A minibinder for a Treponema GyrI-like protein

The target was a GyrI-like small molecule binding domain-containing protein from Treponema, or possibly one domain of it, with this sequence: MAGYDCTDKQKAETFGLSVMHIPEAEYAVVQLKGPVPDCIHQGWKYVMDTFFPEQGYRHAGTPDFEVYKEGDMYDKNYNMELWVPIIKE

The starting design was a minibinder of 71 residues: SLLKKAKRRLEEMLKKMEEEGEENPEMIEAARRALSSFDAMIAASSSSSDESLSAIGIRYNGFTFPFNLRQ

Predicted starting complex, target first:
């Protein structure tokens, strides 16, 4: 738990995060790197523990998406995206 | 595109749920909300090549709709 501050910041910077506006919802699009399911869990941890409280968002209550790209999903360099619907608090 | 293929598969699943009498209205609502999100995602993508996507997982209200998009 205490070791997450440095690791979470590194993983957050590695994941890359952007905000995309779509007519029916605004989405945080999180770039994930690493094996499934660990990269997905780490992505959610970053979103909930860091991005949401620091930027003042919450989950909008609409569907979220795991977007898988071609490749070996167990590879440490596997890339995918997590699409989280967001709304300002 | 692969996002359109995922949308079509979700439409087919929703139609089957309605025809076969799926009694869980929350699951039906989840599928409908996911379809509406796909339309928005497709419009926002605008790319003629949406990279080599292999699958998409949709999660809403505790329901998950996995779609393998490779043939």

The site centred on a target strand running from Asp64 to Lys69, with the target's Tyr27 and Trp83 nearby. The binder's first strand paired with that strand through backbone hydrogen bonds, while its second helix lay across the target's Phe65 and Trp83. All structures and effects on binding here were computed, not measured, and may be mistaken.

The first variant carried the swap Met41→Phe, and the binder ended up with far better predicted binding. In the second helix, methionine had rested against the target's Phe65 and Trp83. Phenylalanine kept both and also reached the target's Val67, so a rigid, flat ring probably filled this hydrophobic patch better than a flexible chain. Although the binder's Arg33, Ser37 and Ala40 gave up contacts, this became the running best.

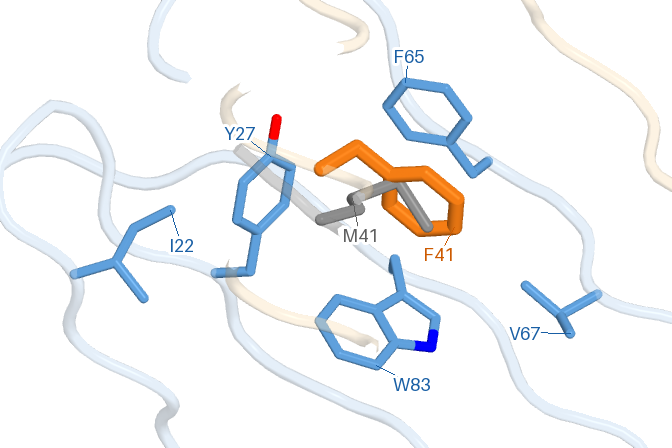
Met41→Phe, with the old side chain in gray, the new one in orange, and target residues including Phe65, Val67 and Trp83 in blue. In every panel, a dashed line is a polar contact in that particular model; the text follows the consensus of the predictions, so the two can differ.

Binding after Ala40→His was predicted to be about the same. On that same helix, alanine had only grazed the target's Ala25, whereas histidine leaned against the target's Glu24. The added contact brought no evident benefit, and the swap was not kept.

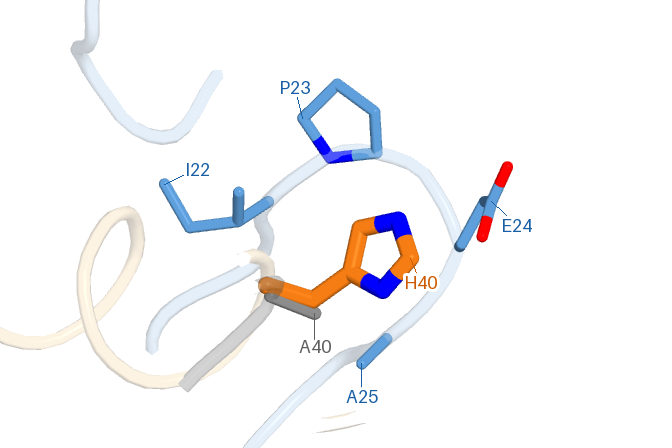
Ala40→His beside the target's Ile22, Pro23, Glu24 and Ala25.

For Ser37→Ile, the prediction was a large loss of affinity. The small helix serine had sat against the target's Pro63, and with isoleucine the binder could not be placed reliably. A branched, bulkier side chain may have crowded this spot, though there were no new contacts to confirm it. Serine stayed.

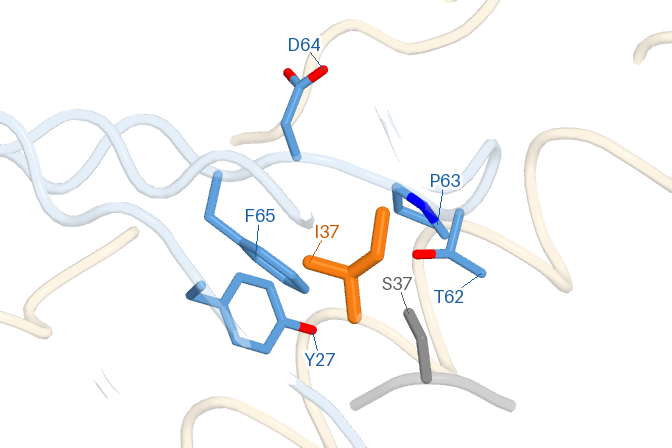
Ser37→Ile, laid onto the earlier design's pose, near the target's Tyr27, Pro63 and Phe65.

As for Phe41→Trp + Ala44→Tyr + Arg59→Tyr, the binder was expected to bind far worse. Its Phe41 and Ala44 had both met the target's Trp83, and its strand residue Arg59 had formed a salt bridge with the target's Asp64. No dependable complex emerged. Crowding under the helix or loss of the charge could have contributed, and none of the swaps was kept.

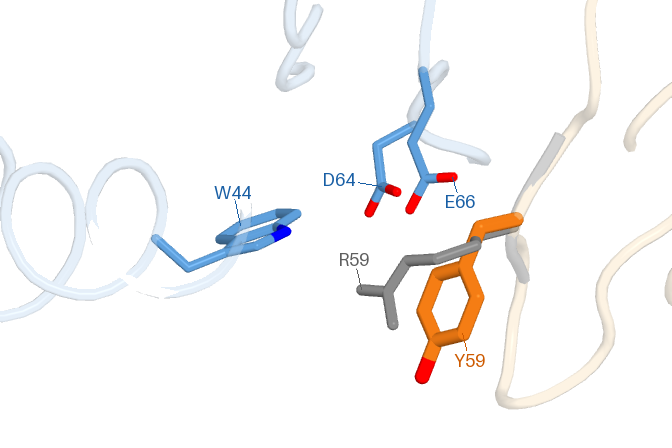
Arg59→Tyr, laid onto the earlier design's pose, with the target's Trp44, Asp64 and Glu66.

Modelled binding after Phe41→Met + Ala44→Ser was far weaker, and the binder's placement was again uncertain. This variant removed the ring and put a polar hydroxyl where alanine had touched the target's Ile22 and Trp83. Both swaps plausibly made the helix a poorer match for a greasy surface, and the running best stood.

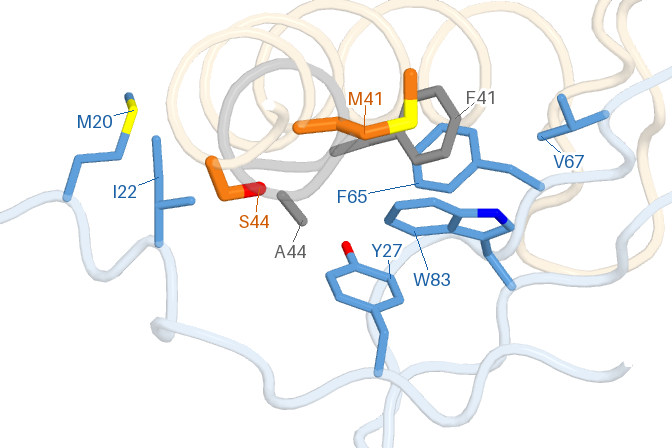
Phe41→Met + Ala44→Ser among the target's Ile22, Phe65, Val67 and Trp83.

Gly57→Asn + Tyr60→His was computed to enhance affinity. In the binder's strand, glycine had offered only a backbone hydrogen bond to the target's Glu66. Asparagine preserved it, added side-chain hydrogen bonding, and lay against the target's Glu66 and Tyr68. Histidine met the target's Thr62 and Pro63, just as tyrosine had. The visible gains were at the asparagine, but neither swap was tested alone, and both entered the running best.

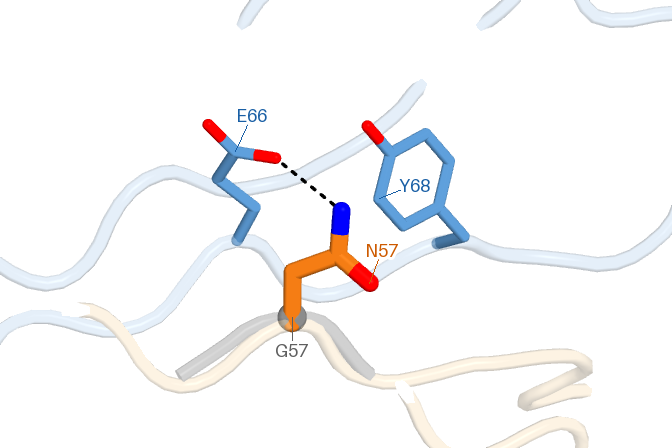
Gly57→Asn with the target's Glu66 and Tyr68.

With Leu53→Phe + Ser54→Tyr + Asn57→Asp, the binder came out far worse in predicted binding. Its loop residue Leu53 had touched the target's Val67, and its Ser54 had hydrogen-bonded to the target's backbone at Tyr68 and Lys69. The variant gave no trustworthy arrangement and was dropped. Tyrosine may have been too large to replace the serine's bonds, and aspartate may have been repelled by the target's Glu66.

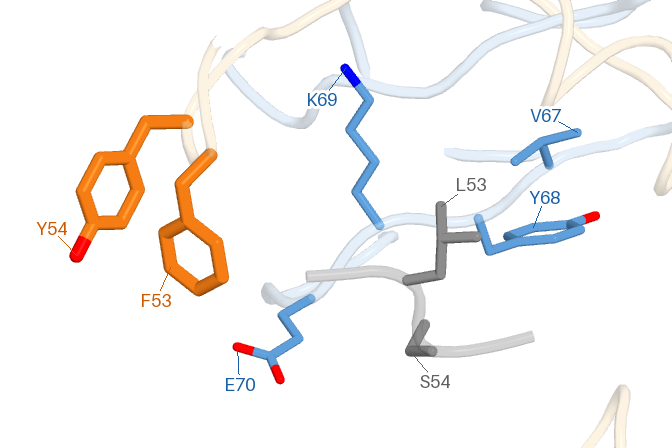
Leu53→Phe + Ser54→Tyr, laid onto the earlier design's pose, along the target's Val67 to Glu70.

Binding after Phe41→Ile + Ala44→Trp + Ser54→Asp was predicted to be weaker. Isoleucine did not reach the target's Val67, and tryptophan traded the target's Ile22 for Met20. Aspartate kept the strand pairing, but its side chain bonded to the target's backbone at Gly71 instead of Tyr68 and Lys69. The binder's Ser45 also left the target's Trp83. The cost could not be assigned to one swap, and all were set aside.

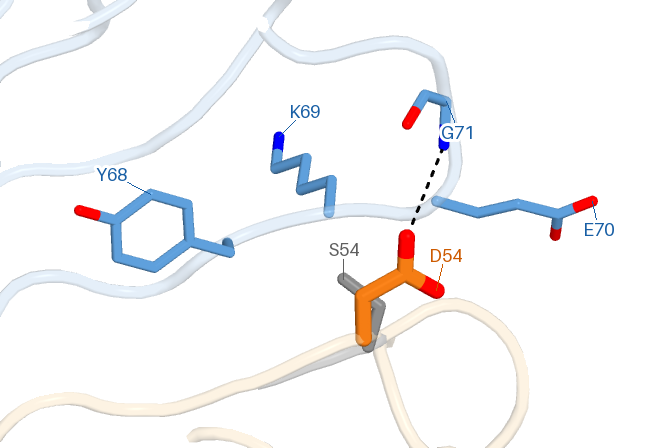
Ser54→Asp beside the target's Tyr68, Lys69, Glu70 and Gly71.

For Arg33→Glu + Ser45→Ala + Ser52→Gly, the forecast was higher affinity, and this became the running best. The contacts did not explain why. Binder position 33 still skimmed the target's Pro63, position 45 still met its Trp83, and position 52 kept a backbone bond to its Glu70, while the binder's Leu53 lost the target's Val67. Alanine generally suits a helix and an aromatic neighbour, and glycine can relax a loop, but those remained conjectures.

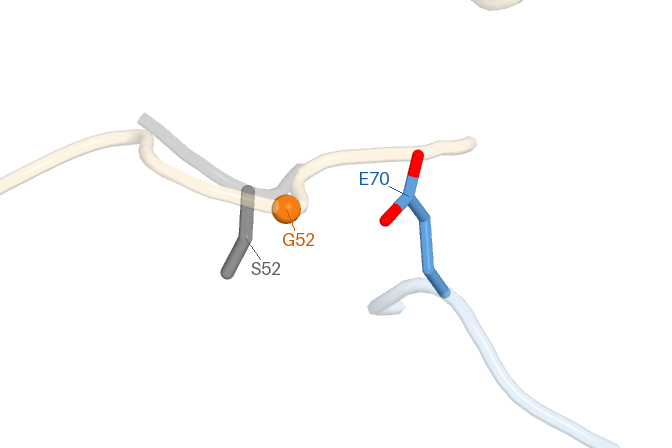
Ser52→Gly near the target's Glu70, with the old binder laid onto the new pose.

As for Ser46→Pro + Arg59→Asn + Asn61→Phe, the design ended up a worse binder by prediction and was not kept. Asparagine replaced arginine's salt bridges to the target's Asp64 and Glu66 with hydrogen bonds, and the loop phenylalanine only brushed the target's Gly61. Proline made no lasting contact but might have disturbed the helix. The binder's Ala45 came off the target's Trp83, and its Ser54 lost a side-chain bond to the target's Tyr68.

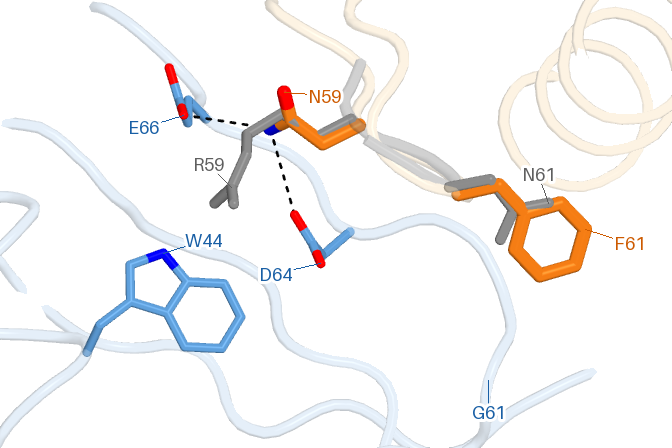
Arg59→Asn + Asn61→Phe with the target's Trp44, Gly61, Asp64 and Glu66.

Computed binding after Phe38→His was far weaker. This helix phenylalanine had pressed against the target's Phe65, whereas histidine made only glancing contact with the target's Glu24. The helix seemed to resettle, as the binder's Phe41 and Ala45 lost the target's Trp83 and its Ala43 picked it up. The hydrophobic ring probably helped seat the whole helix, and it was retained.

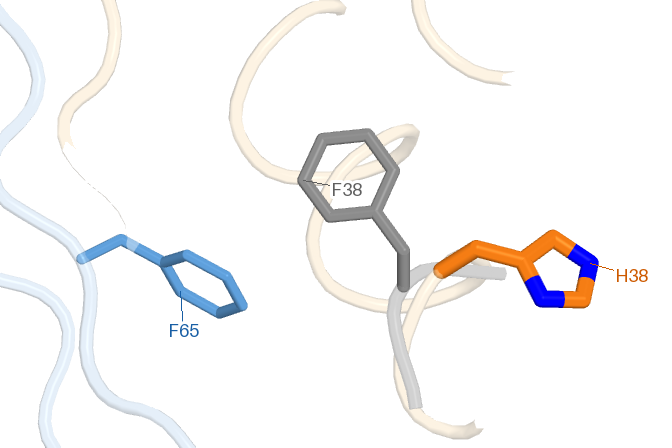
Phe38→His next to the target's Phe65.

Phe41→Met, on its own, was predicted to reduce affinity sharply. Methionine touched the target's Tyr27, Phe65 and Trp83 but missed Val67. The binder's Leu53 regained that valine, evidently without making up the difference. This mirrored the first variant and strengthened the case for the ring, which stayed.

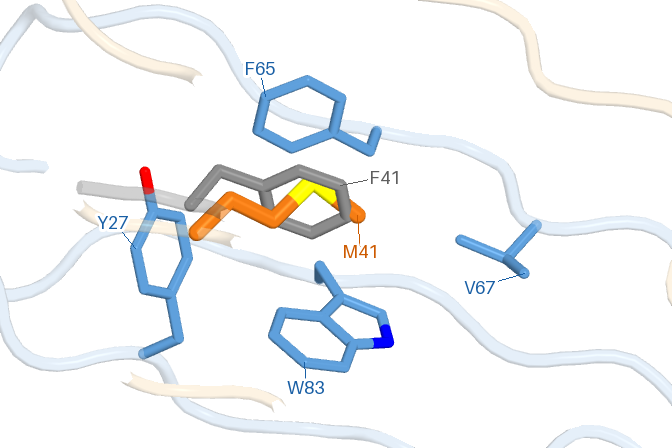
Phe41→Met among the target's Tyr27, Phe65, Val67 and Trp83.

With Phe38→Leu + Phe41→Leu + Ile56→Tyr, the binder was modelled as binding far worse. Both leucines reached the target's Phe65, but binder position 41 lost the target's Val67 and Trp83, and the strand tyrosine made only faint contacts. The binder shifted, loosening its hold on the target's Tyr68. Hydrophobicity without the same shape seemed insufficient in this combination, which was discarded.

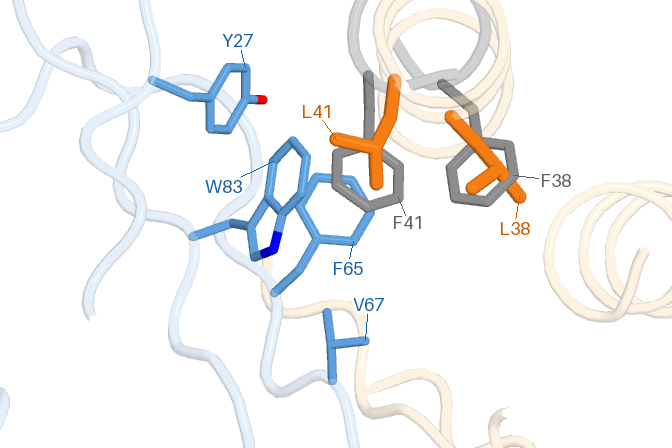
Phe38→Leu + Phe41→Leu with the target's Tyr27, Phe65, Val67 and Trp83.

Expected binding after Ile58→Val was essentially unchanged. Both side chains reached from the binder's strand to the target's Phe65, suggesting that isoleucine's extra carbon was dispensable. The running best kept isoleucine.

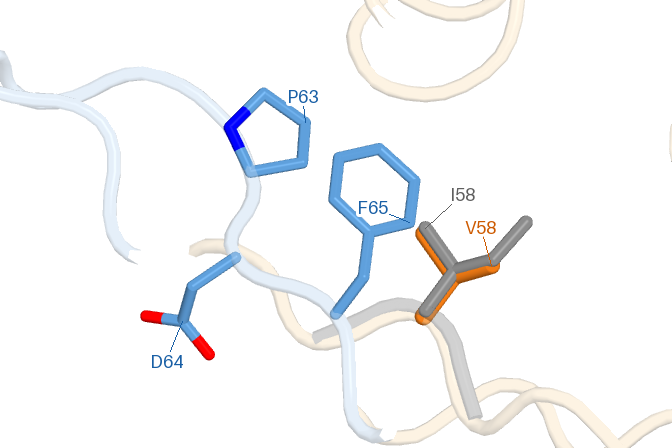
Ile58→Val beside the target's Pro63, Asp64 and Phe65.

Arg59→Asn alone was computed to be about neutral for affinity. Contact with the target's Trp44 disappeared, along with the salt bridges to its Asp64 and Glu66, but asparagine hydrogen-bonded to both acids and kept the backbone pairing. The earlier loss involving this swap therefore probably depended on Ser46→Pro, Asn61→Phe or the combination. Arginine remained.

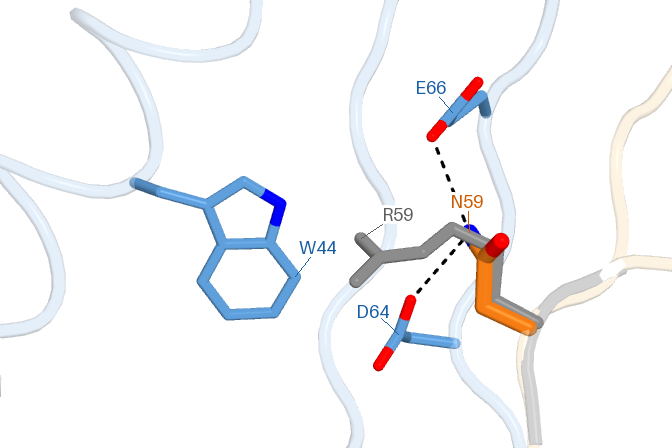
Arg59→Asn with the target's Trp44, Asp64 and Glu66.

As for Phe38→Gln + Arg59→Val, the binder finished with far poorer predicted binding. Glutamine found no stable partner, and valine kept the backbone bond but could not form salt bridges. The binder's Phe41 and Ala45 again left the target's Trp83, and its Asp39 approached the like-charged target Glu24. The resemblance to Phe38→His suggested an unseated helix, although valine may have contributed. Neither swap was kept.

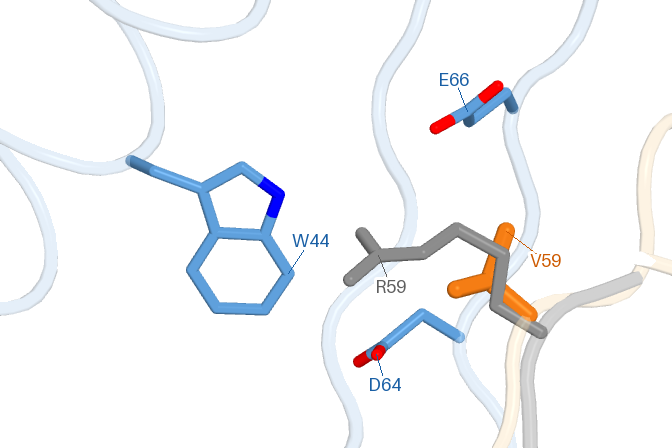
Arg59→Val with the target's Trp44, Asp64 and Glu66.

Binding after Ala40→His, now tried on the updated running best, was again predicted to be much the same. Histidine exchanged slight contacts with the target's Ala25 and Tyr27 for a firmer one with its Glu24, to no apparent advantage. Alanine stayed.

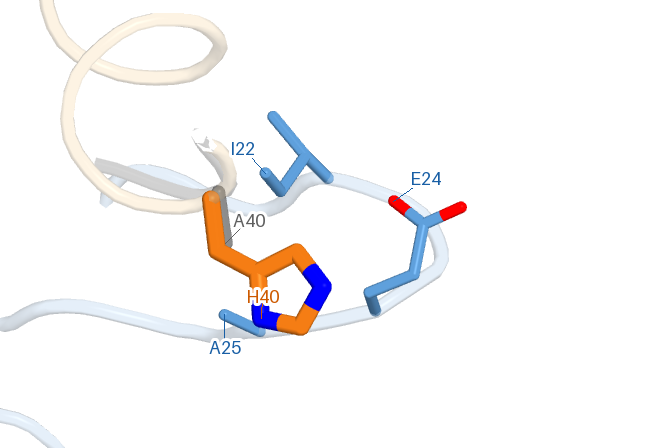
Ala40→His near the target's Ile22, Glu24 and Ala25.

For Ser49→Ala, the prediction was little change in affinity. The loop serine had no persistent contact, and alanine scarcely reached the target's Val67 and Lys69, so there was probably little to gain or lose. The swap was not carried forward.

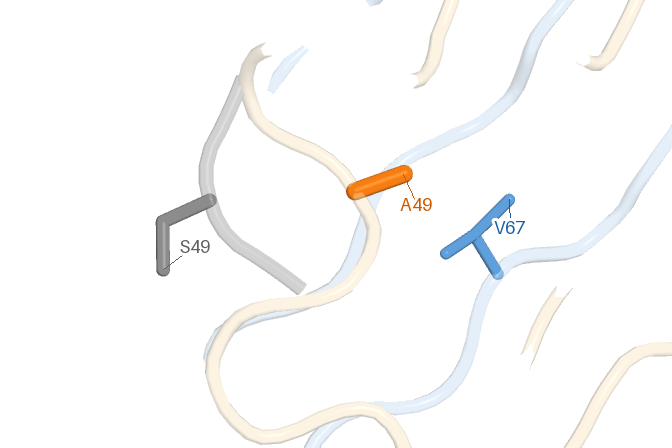
Ser49→Ala near the target's Val67, with the old binder laid onto the new pose.

The best design overall thus carried Arg33→Glu + Met41→Phe + Ser45→Ala + Ser52→Gly + Gly57→Asn + Tyr60→His. It was predicted to bind far better than the start, with a confidently modelled interface, and its sequence was: SLLKKAKRRLEEMLKKMEEEGEENPEMIEAAREALSSFDAFIAAASSSSDEGLSAINIRHNGFTFPFNLRQ

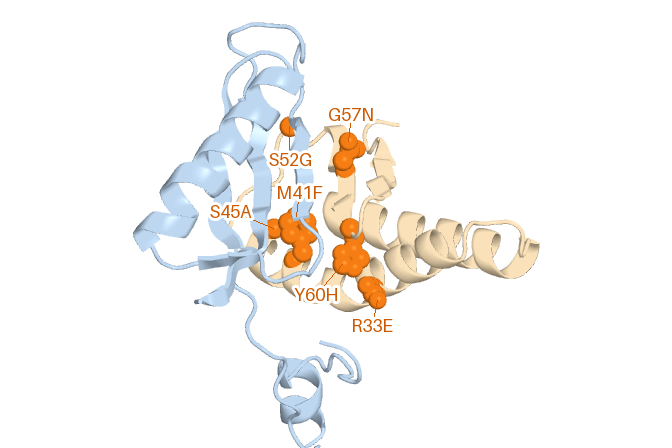
The whole final complex, with the target in pale blue, the binder in pale orange, and side chains that differ from the start as orange spheres.

Above all, the predictions favored phenylalanines at binder positions 38 and 41, the first against the target's Phe65 and the second spanning its Phe65, Val67 and Trp83. Small side chains surrounded them in the best design, with serine at 37 and alanines at 44 and 45. They also favored a binder strand paired with the target's, carrying Ser54 to bond with the target's backbone, Asn57 together with His60, isoleucine or valine at 58, and arginine or asparagine at 59 to engage the target's acids.

The clearest things to avoid, by these predictions, were a polar residue at binder position 38, methionine at 41 and isoleucine at 37. Large aromatics at 44, replacements for Ser54, an acid at 57 and proline in the helix were also suspect, though each was seen only alongside other swaps.